The target is adenosine kinase from Schistosoma, an enzyme that phosphorylates adenosine; the sequence used may cover only one domain. The binder is a 112-residue nanobody.

Target sequence: MRNLPEGYVFGMGNPLLDILVDADDYMYERYELQKDNAILAEEKHMEIYEEIQKRKDAKYVAGGATLNTVKMIQWILQKPFVCSYVGCIGSDLPGKYIKNDCRGLDVLTDFQITTKPLKTGKVAILISENLRSMVTYLGAACDLSLAHIEQPHVWSLVEKAQVYYIAVSLNCVI

Starting nanobody: EVQLVESGGGLVQAGGSLRLSCVASGIDISDDLLAWYRQPPGNERDWVATIFKTFTLYADSVKGRFTVSRDNAKNTLYLQMNSLEPEDTATYYCWDRDNDIWGQGTLVTVSS

Predicted complex (target, then binder):
Amino acid sequence: MRNLPEGYVFGMGNPLLDILVDADDYMYERYELQKDNAILAEEKHMEIYEEIQKRKDAKYVAGGATLNTVKMIQWILQKPFVCSYVGCIGSDLPGKYIKNDCRGLDVLTDFQITTKPLKTGKVAILISENLRSMVTYLGAACDLSLAHIEQPHVWSLVEKAQVYYIAVSLNCVI
Amino acid sequence: EVQLVESGGGLVQAGGSLRLSCVASGIDISDDLLAWYRQPPGNERDWVATIFKTFTLYADSVKGRFTVSRDNAKNTLYLQMNSLEPEDTATYYCWDRDNDIWGQGTLVTVSS
């Protein structure tokens, strides 16, 4: 396992920026959230992301289920470019953060940058007494297109890989 | 001004070799994913090779005959082409994925 060749793992999924804060009861009440739950953001939740980003205790982690797996594989193997990753991000600071984080772990990425008025996906993670409440805005992650993946330089990554870790989200249809 | 300039193309007999260069100006390409493409006469542009740091990947049609490399001190991308065939006749372009910049191309003609 430690000597896997470059390009062995191809990952594809929803790149998200996780924003973690220690939350009080006011936040749960304001946004109508349960302390141990995970939901997709509705219109009533959309202000949460700006609110928590103003907090001094906010912590930022590049995330998403598939991306987390790819990052862990690269970290364990300590050999660059074993994993590649494809997803869609926005042309914004959260997207740049995710891109730079992957670069720092030597994950070979080929992100699509959305041209739609969509922001990079985000997860608000409210922590209280070891419970987590997660509110997800998928955003640009849902804009990953077949056209991007079919570009010859991207498709060559798919053809080189022997292991595929792919997350498909039906929640992007709406 | 930011640009990529290819050179090294020309006429060569089948079985011969050429080395193409792509020199970047106005940007540092050291940490970029770079690629070679080629456009045969009357055809669409085809991917040839990719390089990113130590990672390299080749189209099946050129594997074993072509080698992509880079010299970061000269801000230059190379394509060493050996055992050339008439089917390799094309205009060759370099591409910087991270800046989405193409060179103007250099023509390679392989005679039988």

The site combines helical target residues (Lys99, Arg103, Pro152, His153, Ser156, Leu157, Lys160) with loop residues (Glu6, Phe81, Asp106 through Asp110). Numbering is sequential along each chain and follows no antibody scheme. All structures and binding effects described here are computed predictions, not laboratory measurements. Each variant mutates the working design, the best nanobody so far, and is compared with it.

K53V+F55H alters two CDR2 residues. Binder Lys53 packs against target Phe81 and forms a salt bridge with Asp106, close to the like-charged Arg103. Binder Phe55 rests on target Glu6, Phe81, Leu108, Leu157 and Lys160. The pair is computed to be unfavorable, and no reliable pose emerges. Lost charge at 53 or a more polar ring at 55 could be responsible.

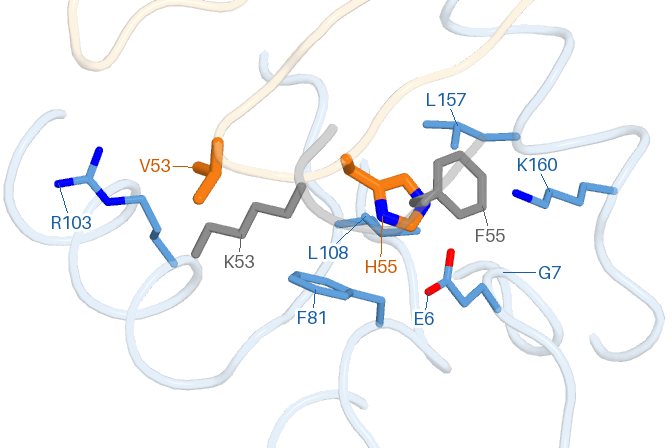
K53V+F55H near target Phe81, Arg103 and Leu108, with old side chains gray, new ones orange and target residues blue. Dashes in these pictures mark polar contacts in a single prediction; the text follows the consensus of the predictions, so the two can differ.

K53G removes only the side chain that reaches target Phe81 and Asp106. This too is computed to be unfavorable, leaving the nanobody's placement uncertain. The lysine's salt bridge and packing probably help hold CDR2, although glycine may also loosen the loop.

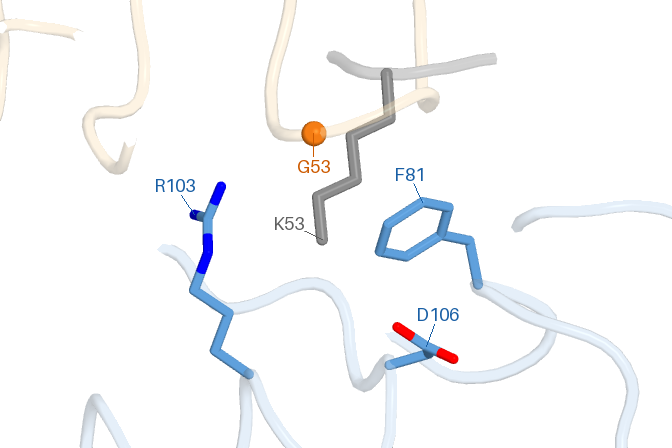
K53G with target Phe81, Arg103 and Asp106.

K53L+F55V puts aliphatic residues in place of the lysine paired with target Asp106 and the ring lying against Phe81 and Leu108. The computed effect is unfavorable, again without a dependable pose. Leucine cannot form the salt bridge and valine covers less surface than phenylalanine, but their effects cannot be separated.

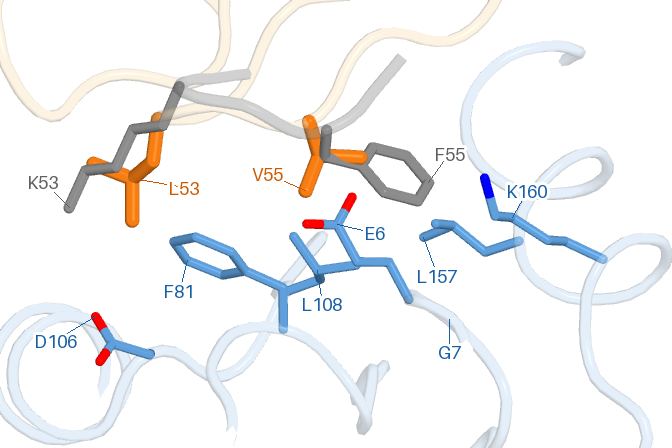
K53L+F55V with target Phe81, Asp106, Leu108 and Leu157.

K53R exchanges the lysine beside target Phe81 and Asp106 for another cation. The mutation is computed to be favorable and enters the working design. Arg53 keeps the packing and salt bridge and adds a hydrogen bond to the backbone of target Arg103. Its guanidinium group offers more hydrogen-bond donors, which apparently outweighs the nearby positive charge.

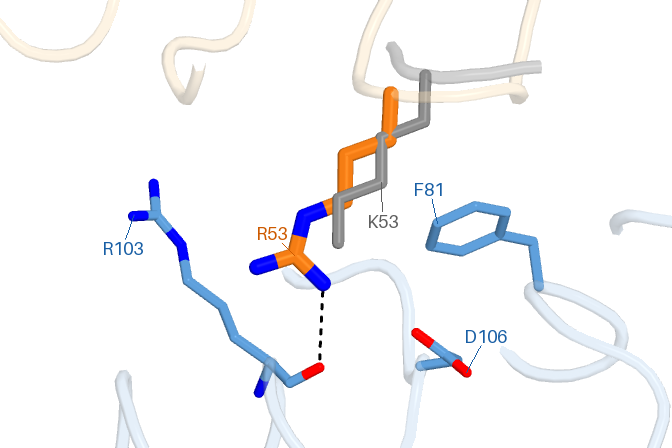
K53R with target Phe81, Arg103 and Asp106.

D31Q+F55L changes Asp31 in CDR1, which forms a salt bridge with target Arg103, and Phe55, which contacts target Glu6, Phe81, Leu108 and Leu157. Together they are computed to be strongly unfavorable, and the binding mode is unresolved. Losing the acid, the flat ring or both may explain this.

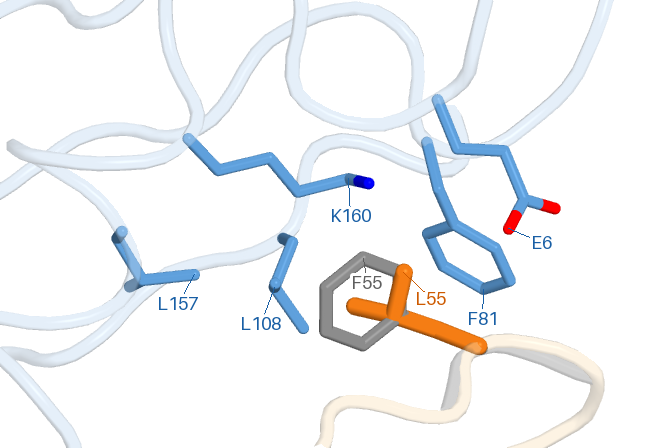
F55L overlaid on the earlier design's pose, with target Phe81, Leu108 and Leu157.

L57A shortens a CDR2 leucine that lies against target Ser156 and Lys160. This small deletion is computed to be strongly unfavorable, with no trustworthy pose. Alanine is probably too short to maintain contact with that helix.

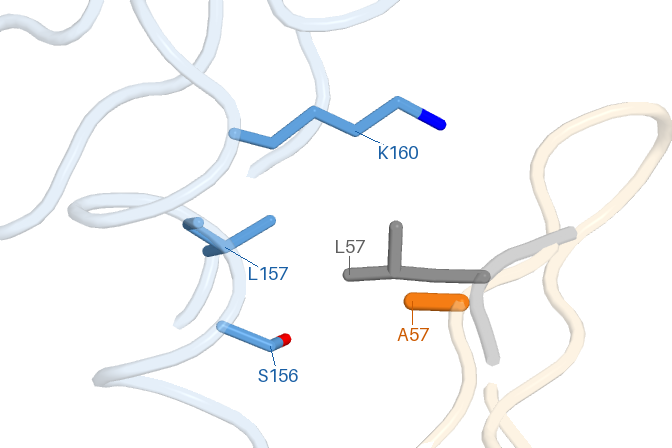
L57A with target Ser156, Leu157 and Lys160.

L57N+D100N makes the same leucine polar and neutralizes a CDR3 aspartate that has no stable target contact. The combination is computed to be favorable, and both mutations are kept. Asn57 hydrogen-bonds to target Ser156, binder Arg53 gains packing on target Arg103, and Asn100 still makes no lasting contact. An amide plausibly suits the serine hydroxyl, though an indirect contribution from D100N cannot be excluded.

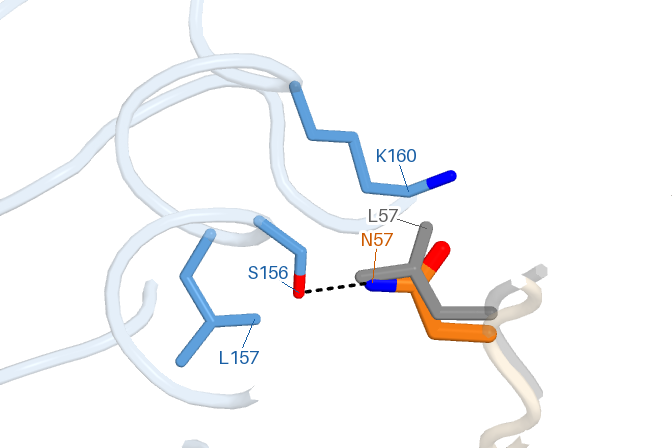
L57N with target Ser156, Leu157 and Lys160.

F55K places a flexible cation where the ring meets target Glu6, Phe81, Leu108 and Leu157. The outcome is computed to be strongly unfavorable, and the model cannot place the nanobody with confidence. Although Glu6 offers an opposite charge, the patch is largely hydrophobic and borders Lys160, so it likely accommodates lysine poorly.

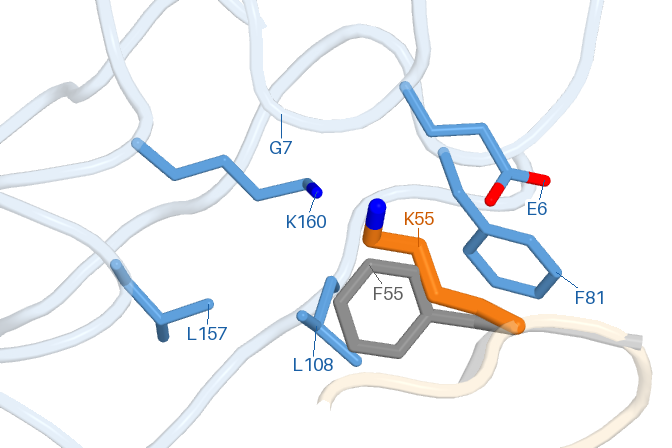
F55K overlaid on the earlier design's pose, with target Glu6, Phe81, Leu108 and Lys160.

F55Y adds a hydroxyl to that same ring. It is computed to be neutral, so Phe55 stays. Tyr55 packs on target Phe81 and Leu108 but no longer on Glu6 or Leu157, while the backbone of binder Thr56 gains a hydrogen bond to target Lys160. Ring contact with Phe81 and Leu108 may be the part that matters most.

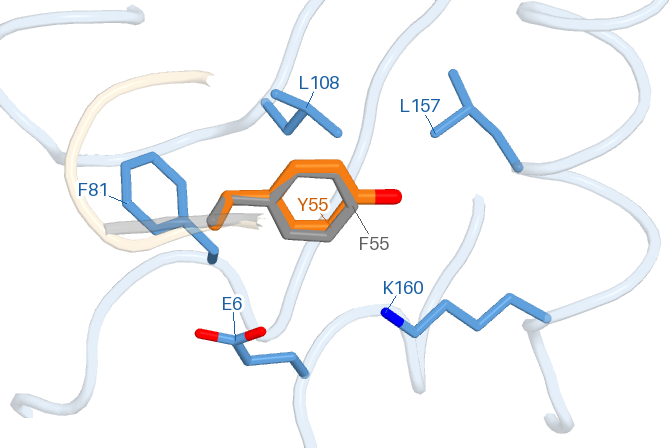
F55Y with target Glu6, Phe81, Leu108, Leu157 and Lys160.

L33W+F52W enlarges two residues. Leu33 in CDR1 only grazes target Arg103, Leu108, Thr109 and Asp110, while Phe52 in CDR2 packs on target Phe81, Arg103 and Leu108. The pair is computed to be favorable and joins the working design. Trp33 packs on Leu108, and Trp52 keeps the phenylalanine's contacts while extending to Asp106.

Nearby, binder Asp31 regains its salt bridge with target Arg103, and Phe55 reaches target Lys160. Binder Arg53 loses its packing on Phe81 and Arg103, and Arg97 loses a hydrogen bond to the backbone of target Phe111. The larger rings probably fill the space around Leu108 better, but neither can be credited alone.

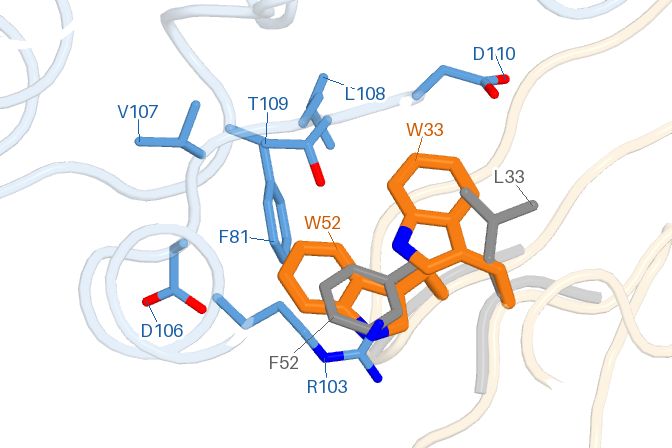
L33W+F52W with target Phe81, Arg103, Asp106 and Leu108.

D32A+D98L removes two acids: Asp32 in CDR1, which only brushes target Arg103, and Asp98 in CDR3, which forms salt bridges with target Lys99 and Arg103. The result is computed to be strongly unfavorable, with no settled pose. The contacts suggest that Asp98 is the greater loss, although this variant does not isolate it.

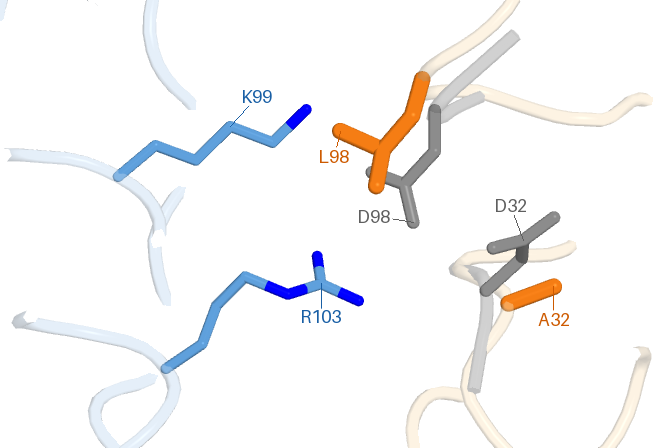
D32A+D98L overlaid on the earlier design's pose, with target Lys99 and Arg103.

D98Q alone replaces the acid bridging target Lys99 and Arg103 with a neutral amide. This is also computed to be strongly unfavorable, and the pose is again uncertain. Since glutamine can still hydrogen-bond, this basic patch appears to need the negative charge, and perhaps aspartate's shorter reach.

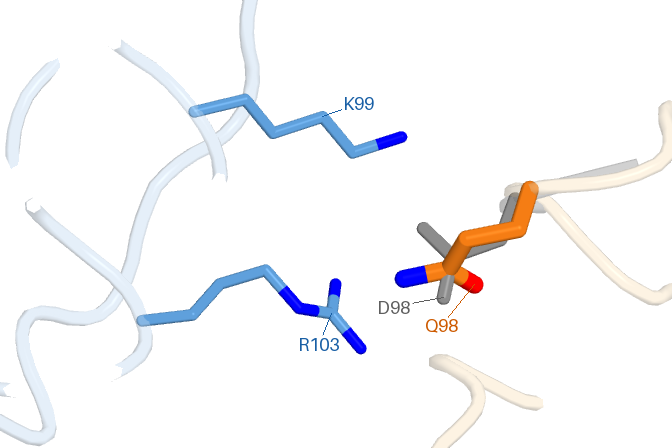
D98Q overlaid on the earlier design's pose, with target Lys99 and Arg103.

D31E+R53L alters two binder residues around target Arg103. Asp31 engages it through a salt bridge and a backbone hydrogen bond, while Arg53 bonds to its backbone and pairs with target Asp106. The variant is computed to be strongly unfavorable and yields no reliable complex. This fits the earlier losses with uncharged residues at 53, though the longer acid at 31 may contribute.

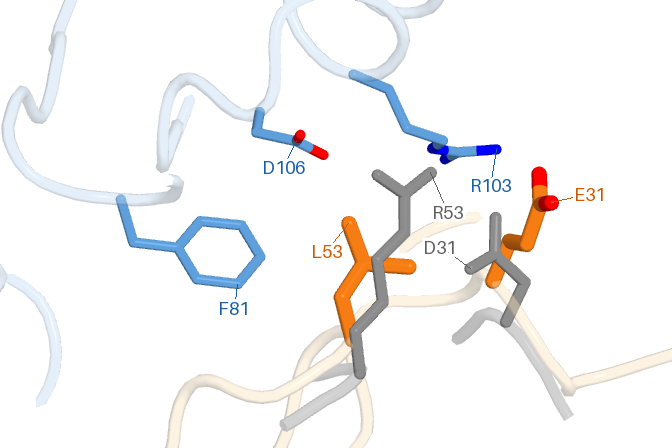
D31E+R53L with target Phe81, Arg103 and Asp106.

T50V+R97L makes two positions hydrophobic. Thr50 in CDR2 lightly touches target His153. Arg97 in CDR3 forms a salt bridge with target Asp110 and hydrogen-bonds to the Thr109 backbone, near the like-charged Arg103. The net effect is computed to be neutral, and neither mutation is retained.

Val50 has no steady contact, Leu97 packs on target His153, and binder Trp33 takes up the hydrogen bond to Thr109 and packs against it. Binder Phe55 gains target Leu157, while Asp31 loses its salt bridge. The new contacts and reduced charge repulsion may offset the lost ion pairs.

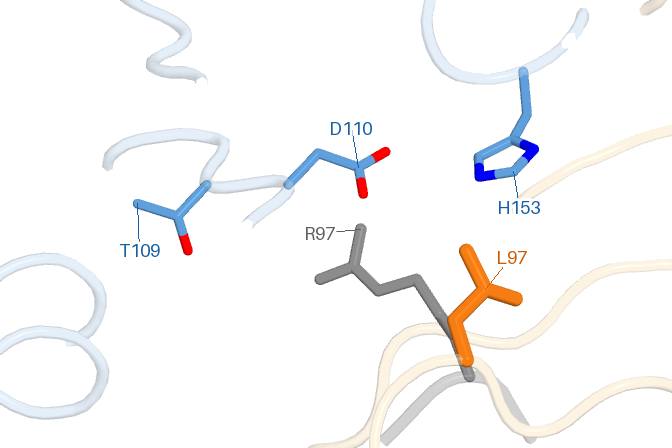
R97L with target Thr109, Asp110 and His153.

D31E+W52M lengthens the acid paired with target Arg103 and replaces the indole lying on target Phe81, Arg103, Asp106 and Leu108. This combination is computed to be unfavorable. Glu31 keeps the backbone hydrogen bond but not the salt bridge, and Met52 touches only Arg103 and Leu108. Binder Arg53 regains packing on Phe81, and Arg97 shifts its hydrogen bond from target Thr109 to Phe111. Reduced coverage at 52, the lost ion pair or both could account for the decline.

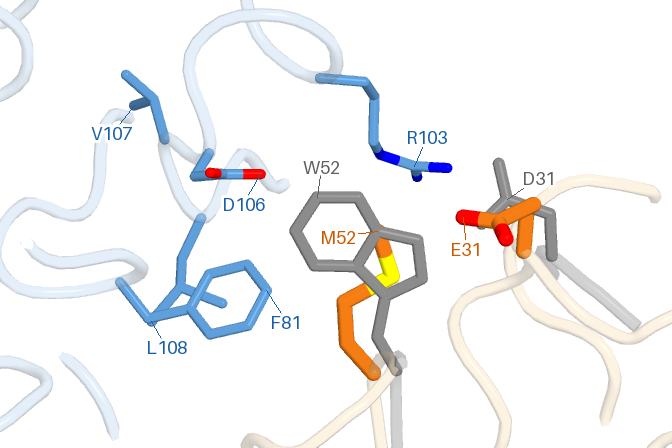
D31E+W52M with target Phe81, Arg103, Asp106 and Leu108.

N57Q extends the amide that hydrogen-bonds to target Ser156. The change is computed to be neutral, so Asn57 remains. Gln57 keeps that bond, adds one to the serine's backbone and packs against the residue, while binder Phe55 gains target Leu157. The contacts do not explain the lack of improvement.

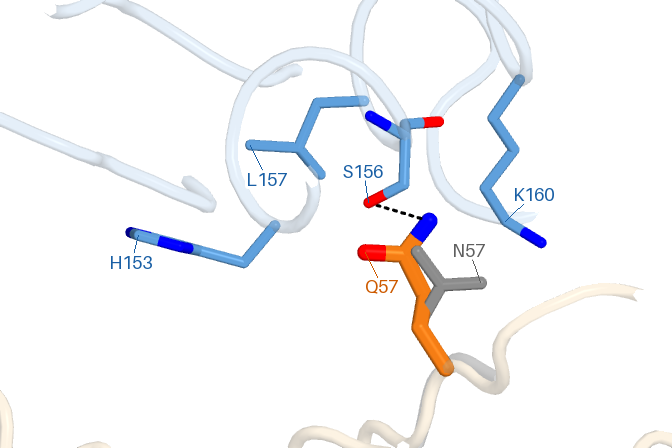
N57Q with target His153, Ser156, Leu157 and Lys160.

The best design overall carries L33W+F52W+K53R+L57N+D100N. It is computed to be far more favorable than the start, with a confidently predicted interface.

Final nanobody: EVQLVESGGGLVQAGGSLRLSCVASGIDISDDWLAWYRQPPGNERDWVATIWRTFTNYADSVKGRFTVSRDNAKNTLYLQMNSLEPEDTATYYCWDRDNNIWGQGTLVTVSS

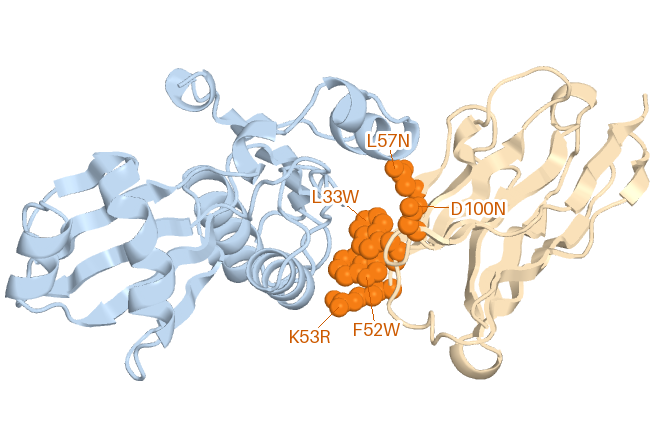
The final complex, with the target pale blue, the binder pale orange and side chains that differ from the start as orange spheres.

For this target, the predictions favor aromatic coverage of Phe81 and Leu108, flanked by matched charges. On the binder, that means phenylalanine or tyrosine at 55 and tryptophans at 33 and 52, which were introduced together. Position 53 prefers arginine, which reaches target Asp106 and the Arg103 backbone, and position 98 prefers aspartate facing target Lys99 and Arg103. Aspartate is also the safer choice at 31, although it was never changed alone. Position 57 is best served by a side chain that reaches target Ser156, with asparagine and glutamine about equal.

Binder Tyr37, Trp47 and Trp95 meet the target helix around His153 but were not varied, and the salt bridge from binder Arg97 to target Asp110 appears replaceable. The predictions argue against uncharged residues at 53 or 98, lysine at 55 and alanine at 57. Histidine, valine and leucine at 55 are also doubtful, though each appeared only alongside another mutation.